The surface that this nanobody covered on its target, a Pseudomonas DNA-binding protein, was mostly helical, with a loop alongside. It offered exposed aromatic and aliphatic side chains, mixed with several arginines and a few acidic residues. All the structures and outcomes described here were predicted by a model, and none was measured in an experiment.

The target sequence, possibly one domain of the protein, was: MSKKITYEELMGLIAEAAVNHQQAETQRNSLRRELNALYKTYFTAYGHPYPNEPRKRIDPEDERFSGVLRFTDAAFQRWLAARYLTTSTKRKMRTLIQRLERSL

The starting nanobody was: QLQLVESGGGLVQPGGSLRLSCEASGFILRFYITGWYRQAPGKQRELVAFITLLGGTLYADSVKGRFTISRDNAKNTVYLQMNSLRPEDTAIYYCAKEDRDFFPGSDDRELYWGKGTPVTVSS

The two are predicted to dock like this:
């Protein structure tokens, strides 16, 4: 059976998982800032469809927002992937920590 | 009055296939991130797959190459085709819709869940 792991090996896996989670979180936050900047770029270039309500929530079912949603879609998909990776790496780290707690 | 109704779960032997369906009402599904999560007994609910507004897809590493998410906009329905099923795929499968905010600087999100459909893969 290859399931036996030393304390030192488990601590090494936890450290690696923590670094991976921190890197994923940093990337997610950076991509969110880029996405938000693209919304501002679009509205500066093409105008907000509700000029008296510039903080109106973007409703994907509202056709007047379809242009900005197309403009931002690639950045939006990159941010979503980074968000998933952040959650996935956090969960892996927590699972390894729980394994350590059971072995104490 | 949003609703998500899952169906298509059941008992299947390892190596088998199932197709899950999730019909949405109260919103137009293609305008949101929708997808599938699963929860095995004693474990946290985990993402399986999702599909985006413009059709982009993402899969958990554990299901890549075996599961396929798809959407039928005319039926307001999202599907999960599950092939090469393994005992570790045993879980309650939930359809989810992400309620989200596109405001600059907002990271808030809420998941709206269906009732779930159980899948058992047993030897």
């Amino acid at each position: 059976m290859s399931k036996k792991i030393t304390y030192e090996e488990l601590m090494g896996l936890i450290a690696e998982a923590a670094v991976n989670h921190q890197q994923a979180e940093t990337q997610r936050n950076s991509l969110r800032r880029e996405l938000n900047a693209l919304y501002k770029t679009y509205f500066t270039a093409y105008g907000h469809p509700y000029p008296n309500e510039p903080r109106k929530r973007i409703d994907p079912e509202d056709e007047r927002f379809s242009g900005v949603l197309r403009f931002t879609d690639a950045a939006f998909q990159r941010w979503l992937a980074a968000r998933y990776l952040t959650t996935s790496t956090k969960r892996k780290m927590r699972t390894l920590i729980q394994r350590l707690e059971r072995s104490l | 009055q949003l609703q998500l109704v899952e169906s298509g779960g059941g008992l299947v032997q390892p190596g088998g296939s199932l197709r899950l369906s999730c019909e949405a009402s109260g919103f137009i599904l293609r305008f949101y991130i929708t997808g599938w999560y699963r929860q095995a007994p004693g474990k946290q609910r985990e993402l399986v797959a999702f599909i985006t507004l413009l059709g982009g897809t993402l899969y958990a590493d554990s299901v890549k190459g075996r599961f396929t998410i798809s959407r039928d906009n005319a039926k307001n329905t999202v599907y999960l085709q599950m092939n090469s099923l393994r005992p570790e795929d045993t879980a309650i499968y939930y359809c989810a819709k992400e309620d989200r905010d596109f405001f600059p600087g907002s990271d808030d999100r809420e998941l709206y869940w269906g009732k779930g459909t159980p899948v058992t893969v047993s030897s």

Residues are numbered sequentially along each chain, not by an antibody scheme. Every mutation was made in the binder and judged against the parent sequence, meaning the best design up to that point.

The first trial was F103Q, in CDR3, the third of the binding loops. The phenylalanine had rested against target R57, while its backbone hydrogen-bonded to target R32. Computed binding stayed about level, and the mutation was not kept. Glutamine bonded to the backbone of target K56 instead, and binder R100 gained a salt bridge to target D73, so gains may have balanced losses.

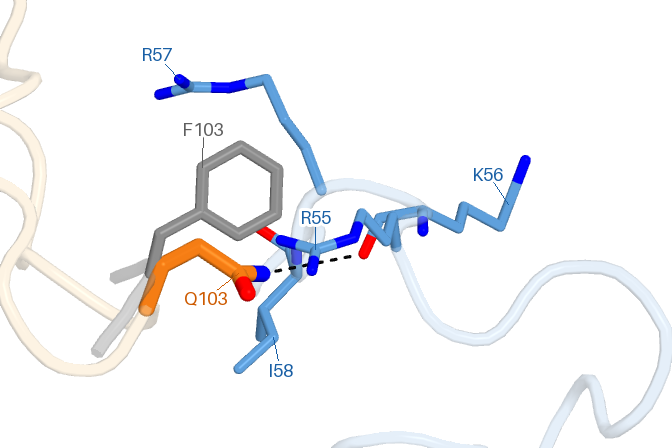
F103Q is shown with the old side chain in gray, the new one in orange, and target R55, K56, R57 and I58 in blue. Dashes in these pictures mark polar contacts in a single prediction; a bond that most other predictions lack is treated as absent in the text.

L58G removed a CDR2 side chain that lay against target A81 and Y84. Computed binding went down, and the variant could not be placed on the target with confidence. Glycine probably gave up useful hydrophobic contact and may also have loosened the backbone.

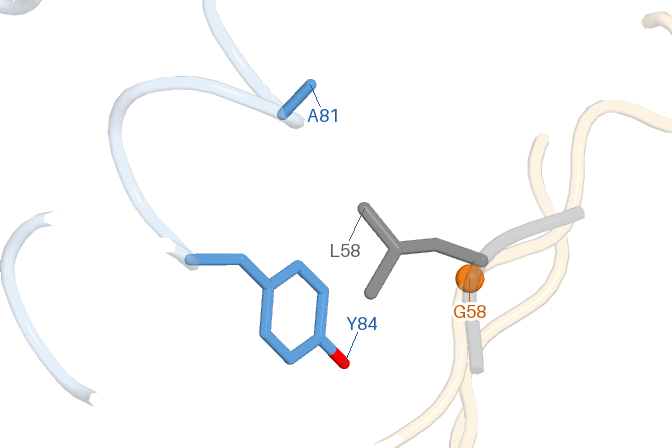
L58G is shown beside target A81 and Y84.

Also in CDR2, L53S replaced a leucine that only grazed target P60. The mutation was predicted to be tolerated, with no gain, and the parent sequence stood. Serine found no stable partner, which suggested that this position contributed little with either residue.

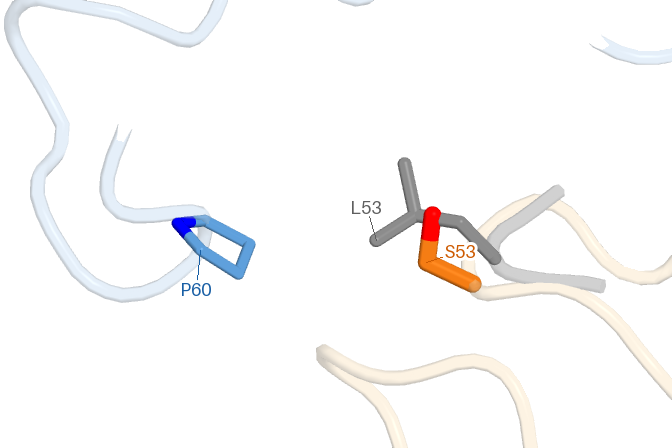
L53S is shown near target P60.

Y32F+G56A altered two loops. In CDR1, Y32 had both leaned on target E61 and hydrogen-bonded to it, while G56 in CDR2 had just brushed target Q77. The pair was predicted to be damaging, and no reliable pose emerged. Loss of the tyrosine hydroxyl or crowding by the new methyl group could have been responsible, but the trial did not separate them.

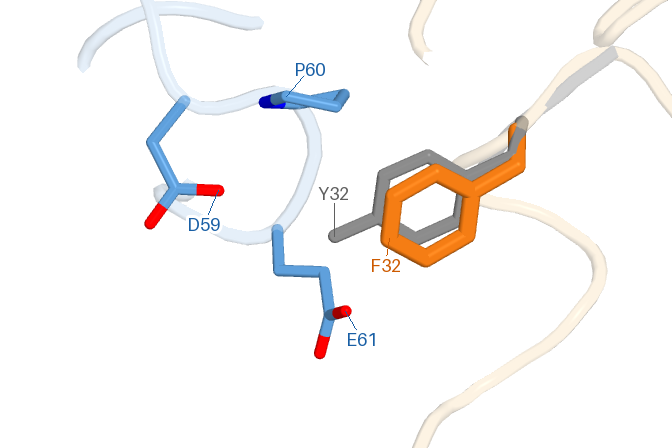
Y32F is shown with target D59, P60 and E61, with the variant laid onto the earlier design's pose.

I33T put a smaller, more polar residue in CDR1, where isoleucine had touched target F76 and L80. Computed binding hardly moved, and isoleucine was retained. Threonine reached only L80 and the pose shifted, with binder L58 leaving target Y84 and binder R100 pairing with target D73. The new salt bridge may have offset the reduced packing.

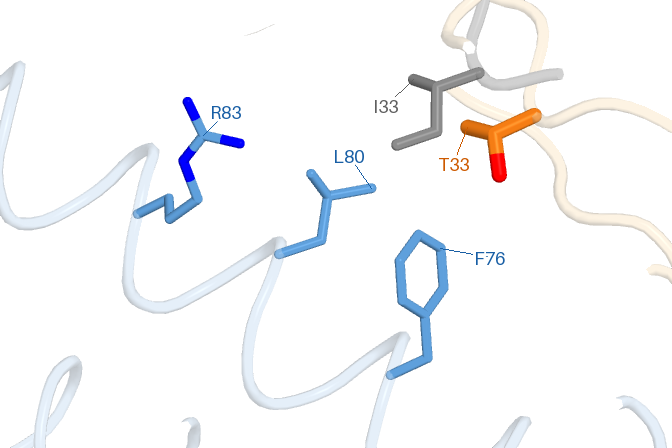
I33T is shown with target F76, L80 and R83.

F103G+E110K changed two CDR3 residues. F103 had contacted target R57 and, through its backbone, R32, whereas E110 had no steady partner. Together they were predicted to boost binding, and both entered the parent sequence. G103 kept the backbone hydrogen bond to R32, and K110 made no lasting contact with the target. The contacts did not explain the gain, and neither mutation could be credited alone.

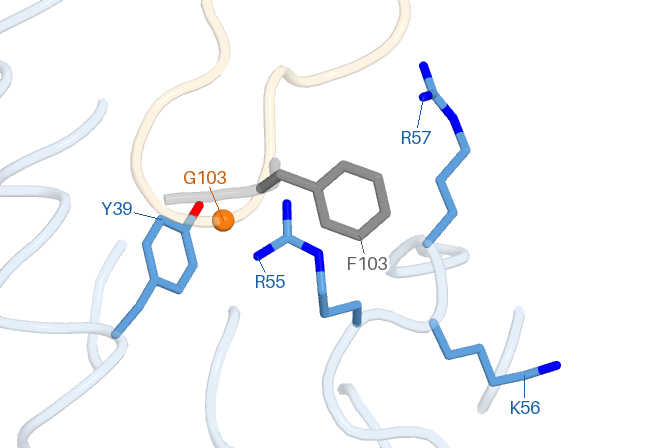
F103G is shown with target Y39, R55, K56 and R57.

F102W enlarged a CDR3 ring that, in this parent sequence, sat against target I58 and P60. Predicted binding was essentially unchanged, so phenylalanine stayed. Tryptophan kept those contacts, reached target L69 and F76, and made a backbone hydrogen bond to target Y39. The site seemed to have room for a larger ring without rewarding it.

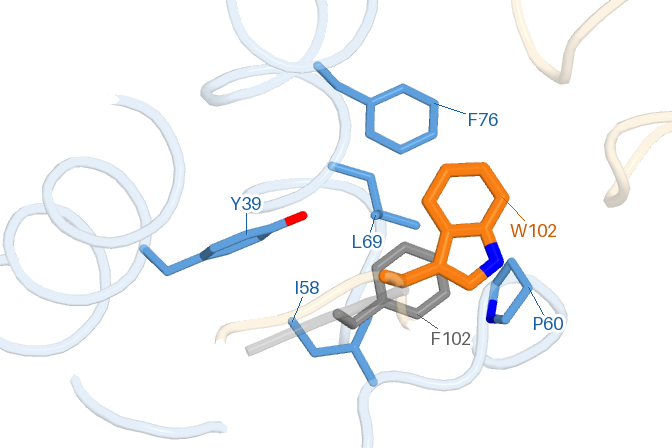
F102W is shown among target Y39, I58, P60, L69 and F76.

I33F introduced a ring where the CDR1 isoleucine met target F76 and L80. It was predicted to diminish binding, and the bound arrangement became uncertain. Since the smaller threonine had been tolerated, the likely requirement was a compact side chain, perhaps one branched near the backbone as both isoleucine and threonine are.

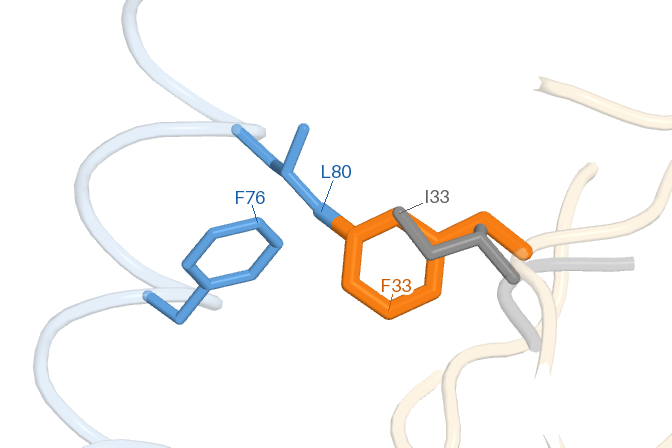
I33F is shown beside target F76 and L80.

I28T replaced another CDR1 isoleucine, which lay against target E61 in the parent sequence. Computed binding went up, and the mutation was carried forward. Threonine had no persistent target contact, and binder Y32 lost its packing against target P60. A polar residue may have suited the neighborhood of a glutamate better, although the contacts offered no clear explanation.

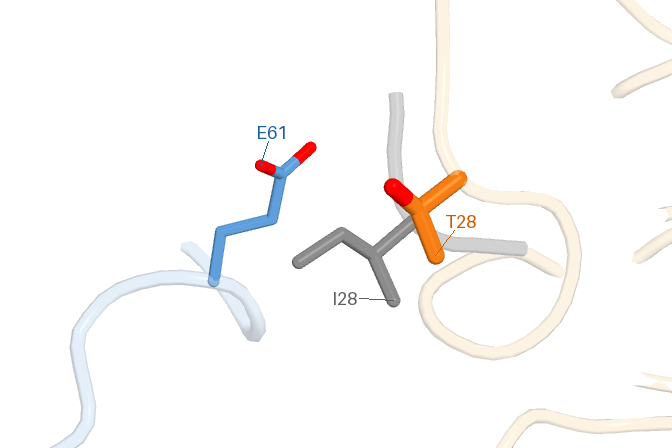
I28T is shown near target E61.

In CDR3, G105V+R109G changed a glycine that skimmed target R32 and N36 and an arginine that lay against target R83 despite their shared charge. The combination lowered computed binding and was dropped. V105 made only glancing contact with target R57, as did G109 with R83. Any relief from repulsion may have been outweighed by lost packing, or by valine restricting the loop.

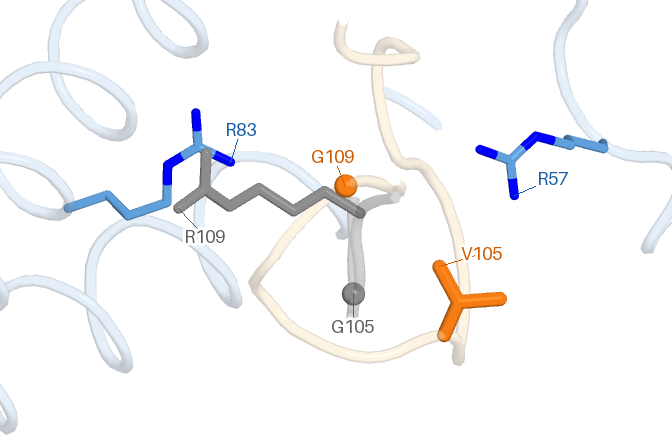
G105V+R109G is shown with target R57 and R83, with the old binder laid onto the new pose.

L54F exchanged a CDR2 leucine that rested on target D73 for an aromatic residue. The mutation was predicted to be highly advantageous and joined the parent sequence. Phenylalanine spanned target L69, R70 and D73. Elsewhere, binder Y32 regained target P60, and binder F102 lost contact with L69. The broad, flat ring probably covered a stretch of helix that leucine could not.

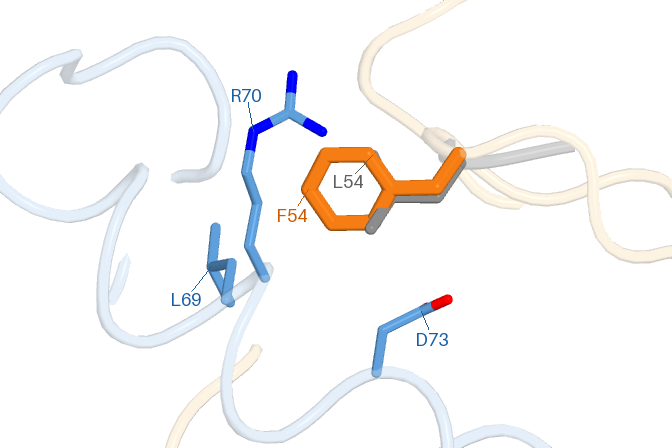
L54F is shown with target L69, R70 and D73.

R100D reversed a charge in CDR3. The arginine had lain against target W79 and made a backbone hydrogen bond to target R57, while sitting close to the positive target residues R32 and R83. Computed binding fell. Aspartate scarcely reached R57, binder D99 lost its salt bridge to that residue, and binder D101 lost its contacts with R57 and the backbone of target I58. New contacts formed along binder residues 101 to 103, but apparently did not compensate.

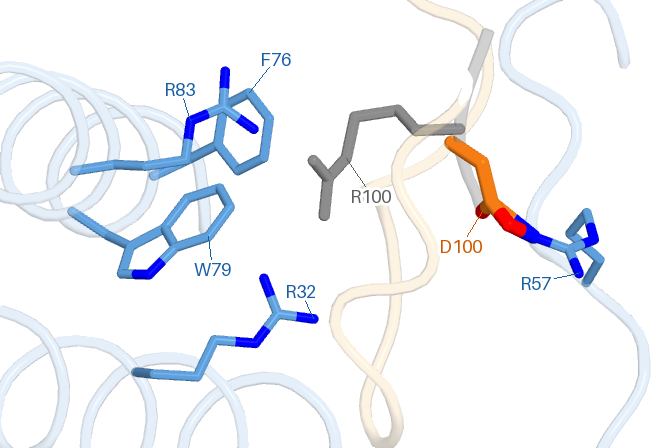
R100D is shown with target R32, R57, F76, W79 and R83.

F50Y added a hydroxyl to the CDR2 ring that touched target L80. The prediction was neutral, and the parent sequence was left as it was. Tyrosine met L80 too, suggesting that the ring supplied the contact and the hydroxyl added little.

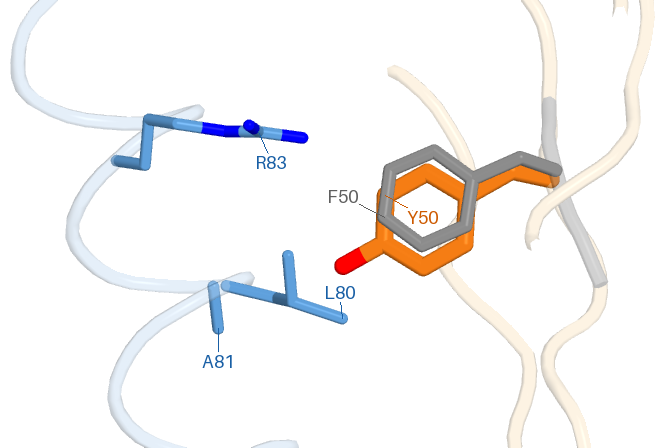
F50Y is shown with target L80, A81 and R83.

F31Y made the same substitution in CDR1, where the ring lay over target P60 and E61. It made no appreciable difference to computed binding and was not adopted. Both contacts persisted, so either aromatic residue seemed to serve.

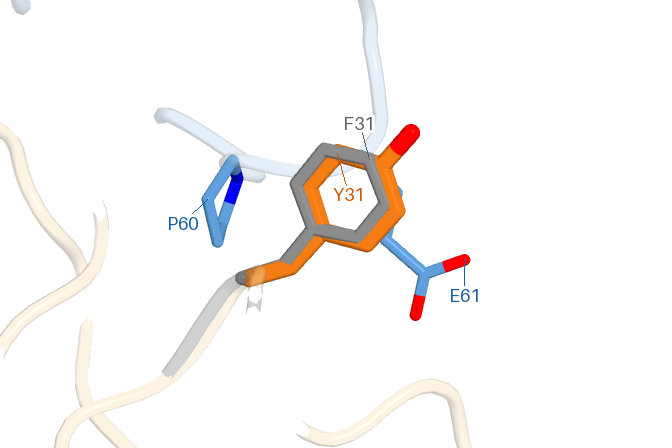
F31Y is shown beside target P60 and E61.

F54I placed a branched aliphatic residue where the CDR2 phenylalanine covered target L69, R70 and D73. Computed binding dropped steeply, and the model gave no trustworthy pose. With leucine also well behind phenylalanine, hydrophobicity alone appeared insufficient here, and the ring's reach and shape were the likely advantage.

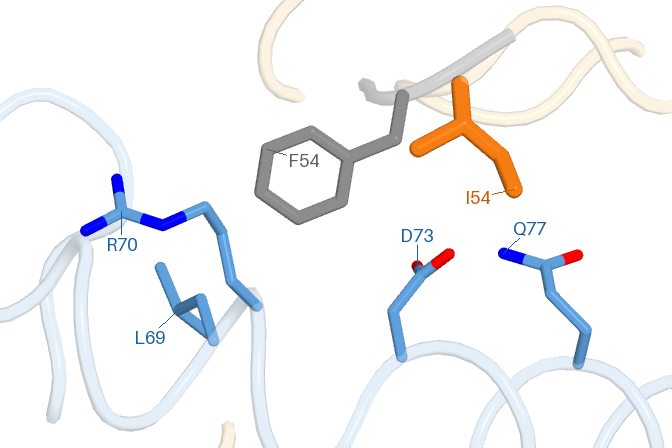
F54I is shown with target L69, R70, D73 and Q77.

R100I removed the CDR3 charge near target R32 and R83, replacing the arginine that contacted target W79 and R57. It was predicted to diminish binding. Isoleucine nestled against target F76 and W79, and new contacts nearby included a salt bridge from binder D101 to R57. However, D101 lost its hydrogen bond to target I58, and binder F102 lost those to target Y39 and I58. Both replacements for R100 had disturbed its neighbors, suggesting that arginine helped hold the loop in shape.

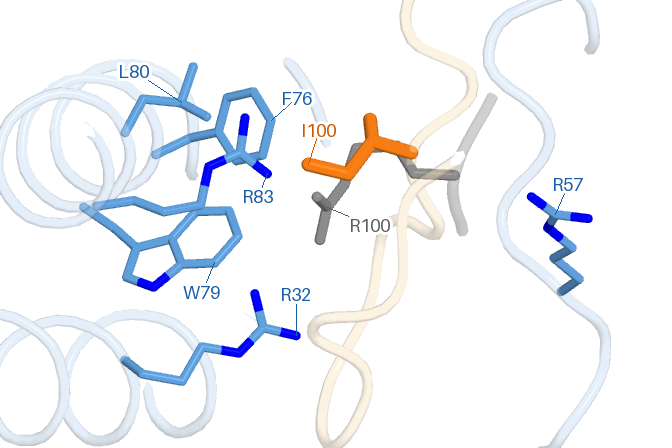
R100I is shown with target R32, R57, F76, W79, L80 and R83.

D101M+R109D also fell within CDR3. D101 had touched target R57 and hydrogen-bonded to the backbone of target I58, while R109 had lain against target R83. The pair was predicted to be severely damaging. D109 formed a salt bridge with R83, and M101 settled against target F76 and W79, but the aspartate's bond to I58 was gone. Despite some other new contacts, binder D99 lost its salt bridge to R57, and binder T52 its hydrogen bond to target Q77. Rearranging the loop probably cost more than the charge pair returned, though neither mutation was tested alone.

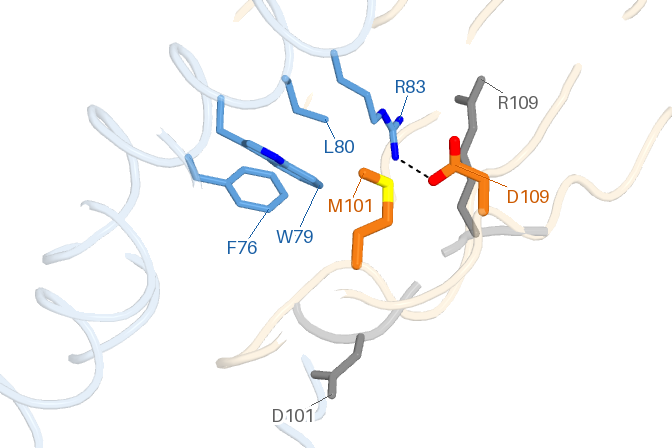
D101M+R109D is shown with target F76, W79, L80 and R83, with the old binder laid onto the new pose.

The best design carried I28T+L54F+F103G+E110K. Its computed binding was far above that of the starting nanobody, and its interface was predicted with confidence.

Its sequence was: QLQLVESGGGLVQPGGSLRLSCEASGFTLRFYITGWYRQAPGKQRELVAFITLFGGTLYADSVKGRFTISRDNAKNTVYLQMNSLRPEDTAIYYCAKEDRDFGPGSDDRKLYWGKGTPVTVSS

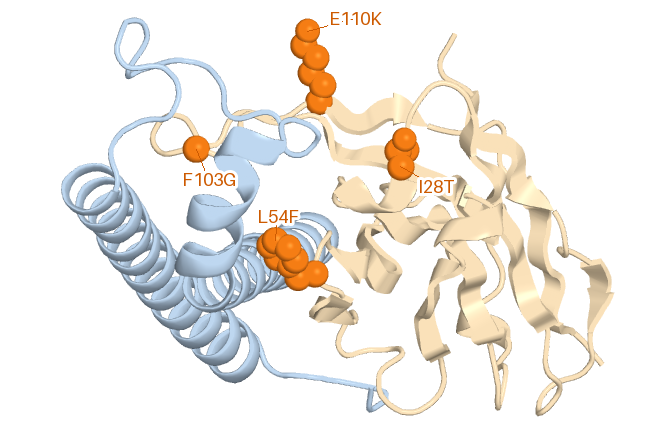
The whole final complex is shown with the target in pale blue, the binder in pale orange, and the side chains that differ from the start as orange spheres.

Against this target, the predictions most clearly favored phenylalanine at binder position 54, lying across target L69, R70 and D73. Along the same helical surface, they favored a compact residue at binder position 33 against target F76 and L80, and leucine over glycine at 58 against target A81 and Y84. Phenylalanine and tyrosine both served at binder positions 31 and 50. Threonine was preferred to isoleucine at 28, while G103 and K110 were supported only as a pair. Binder Y32, bonded to target E61, seemed worth keeping together with G56. The framework also contacted target Y84 and R91, but those contacts went untested.

In CDR3, the predictions favored retaining D99, R100, D101 and an aromatic residue at 102, which together held the target loop around R57, I58 and P60. They argued against a bulky ring at binder position 33 and against leucine or isoleucine at 54. They also discouraged removing an arginine merely because it sat near another: every variant that replaced binder R100 or R109, alone or with a second mutation, had lower computed binding.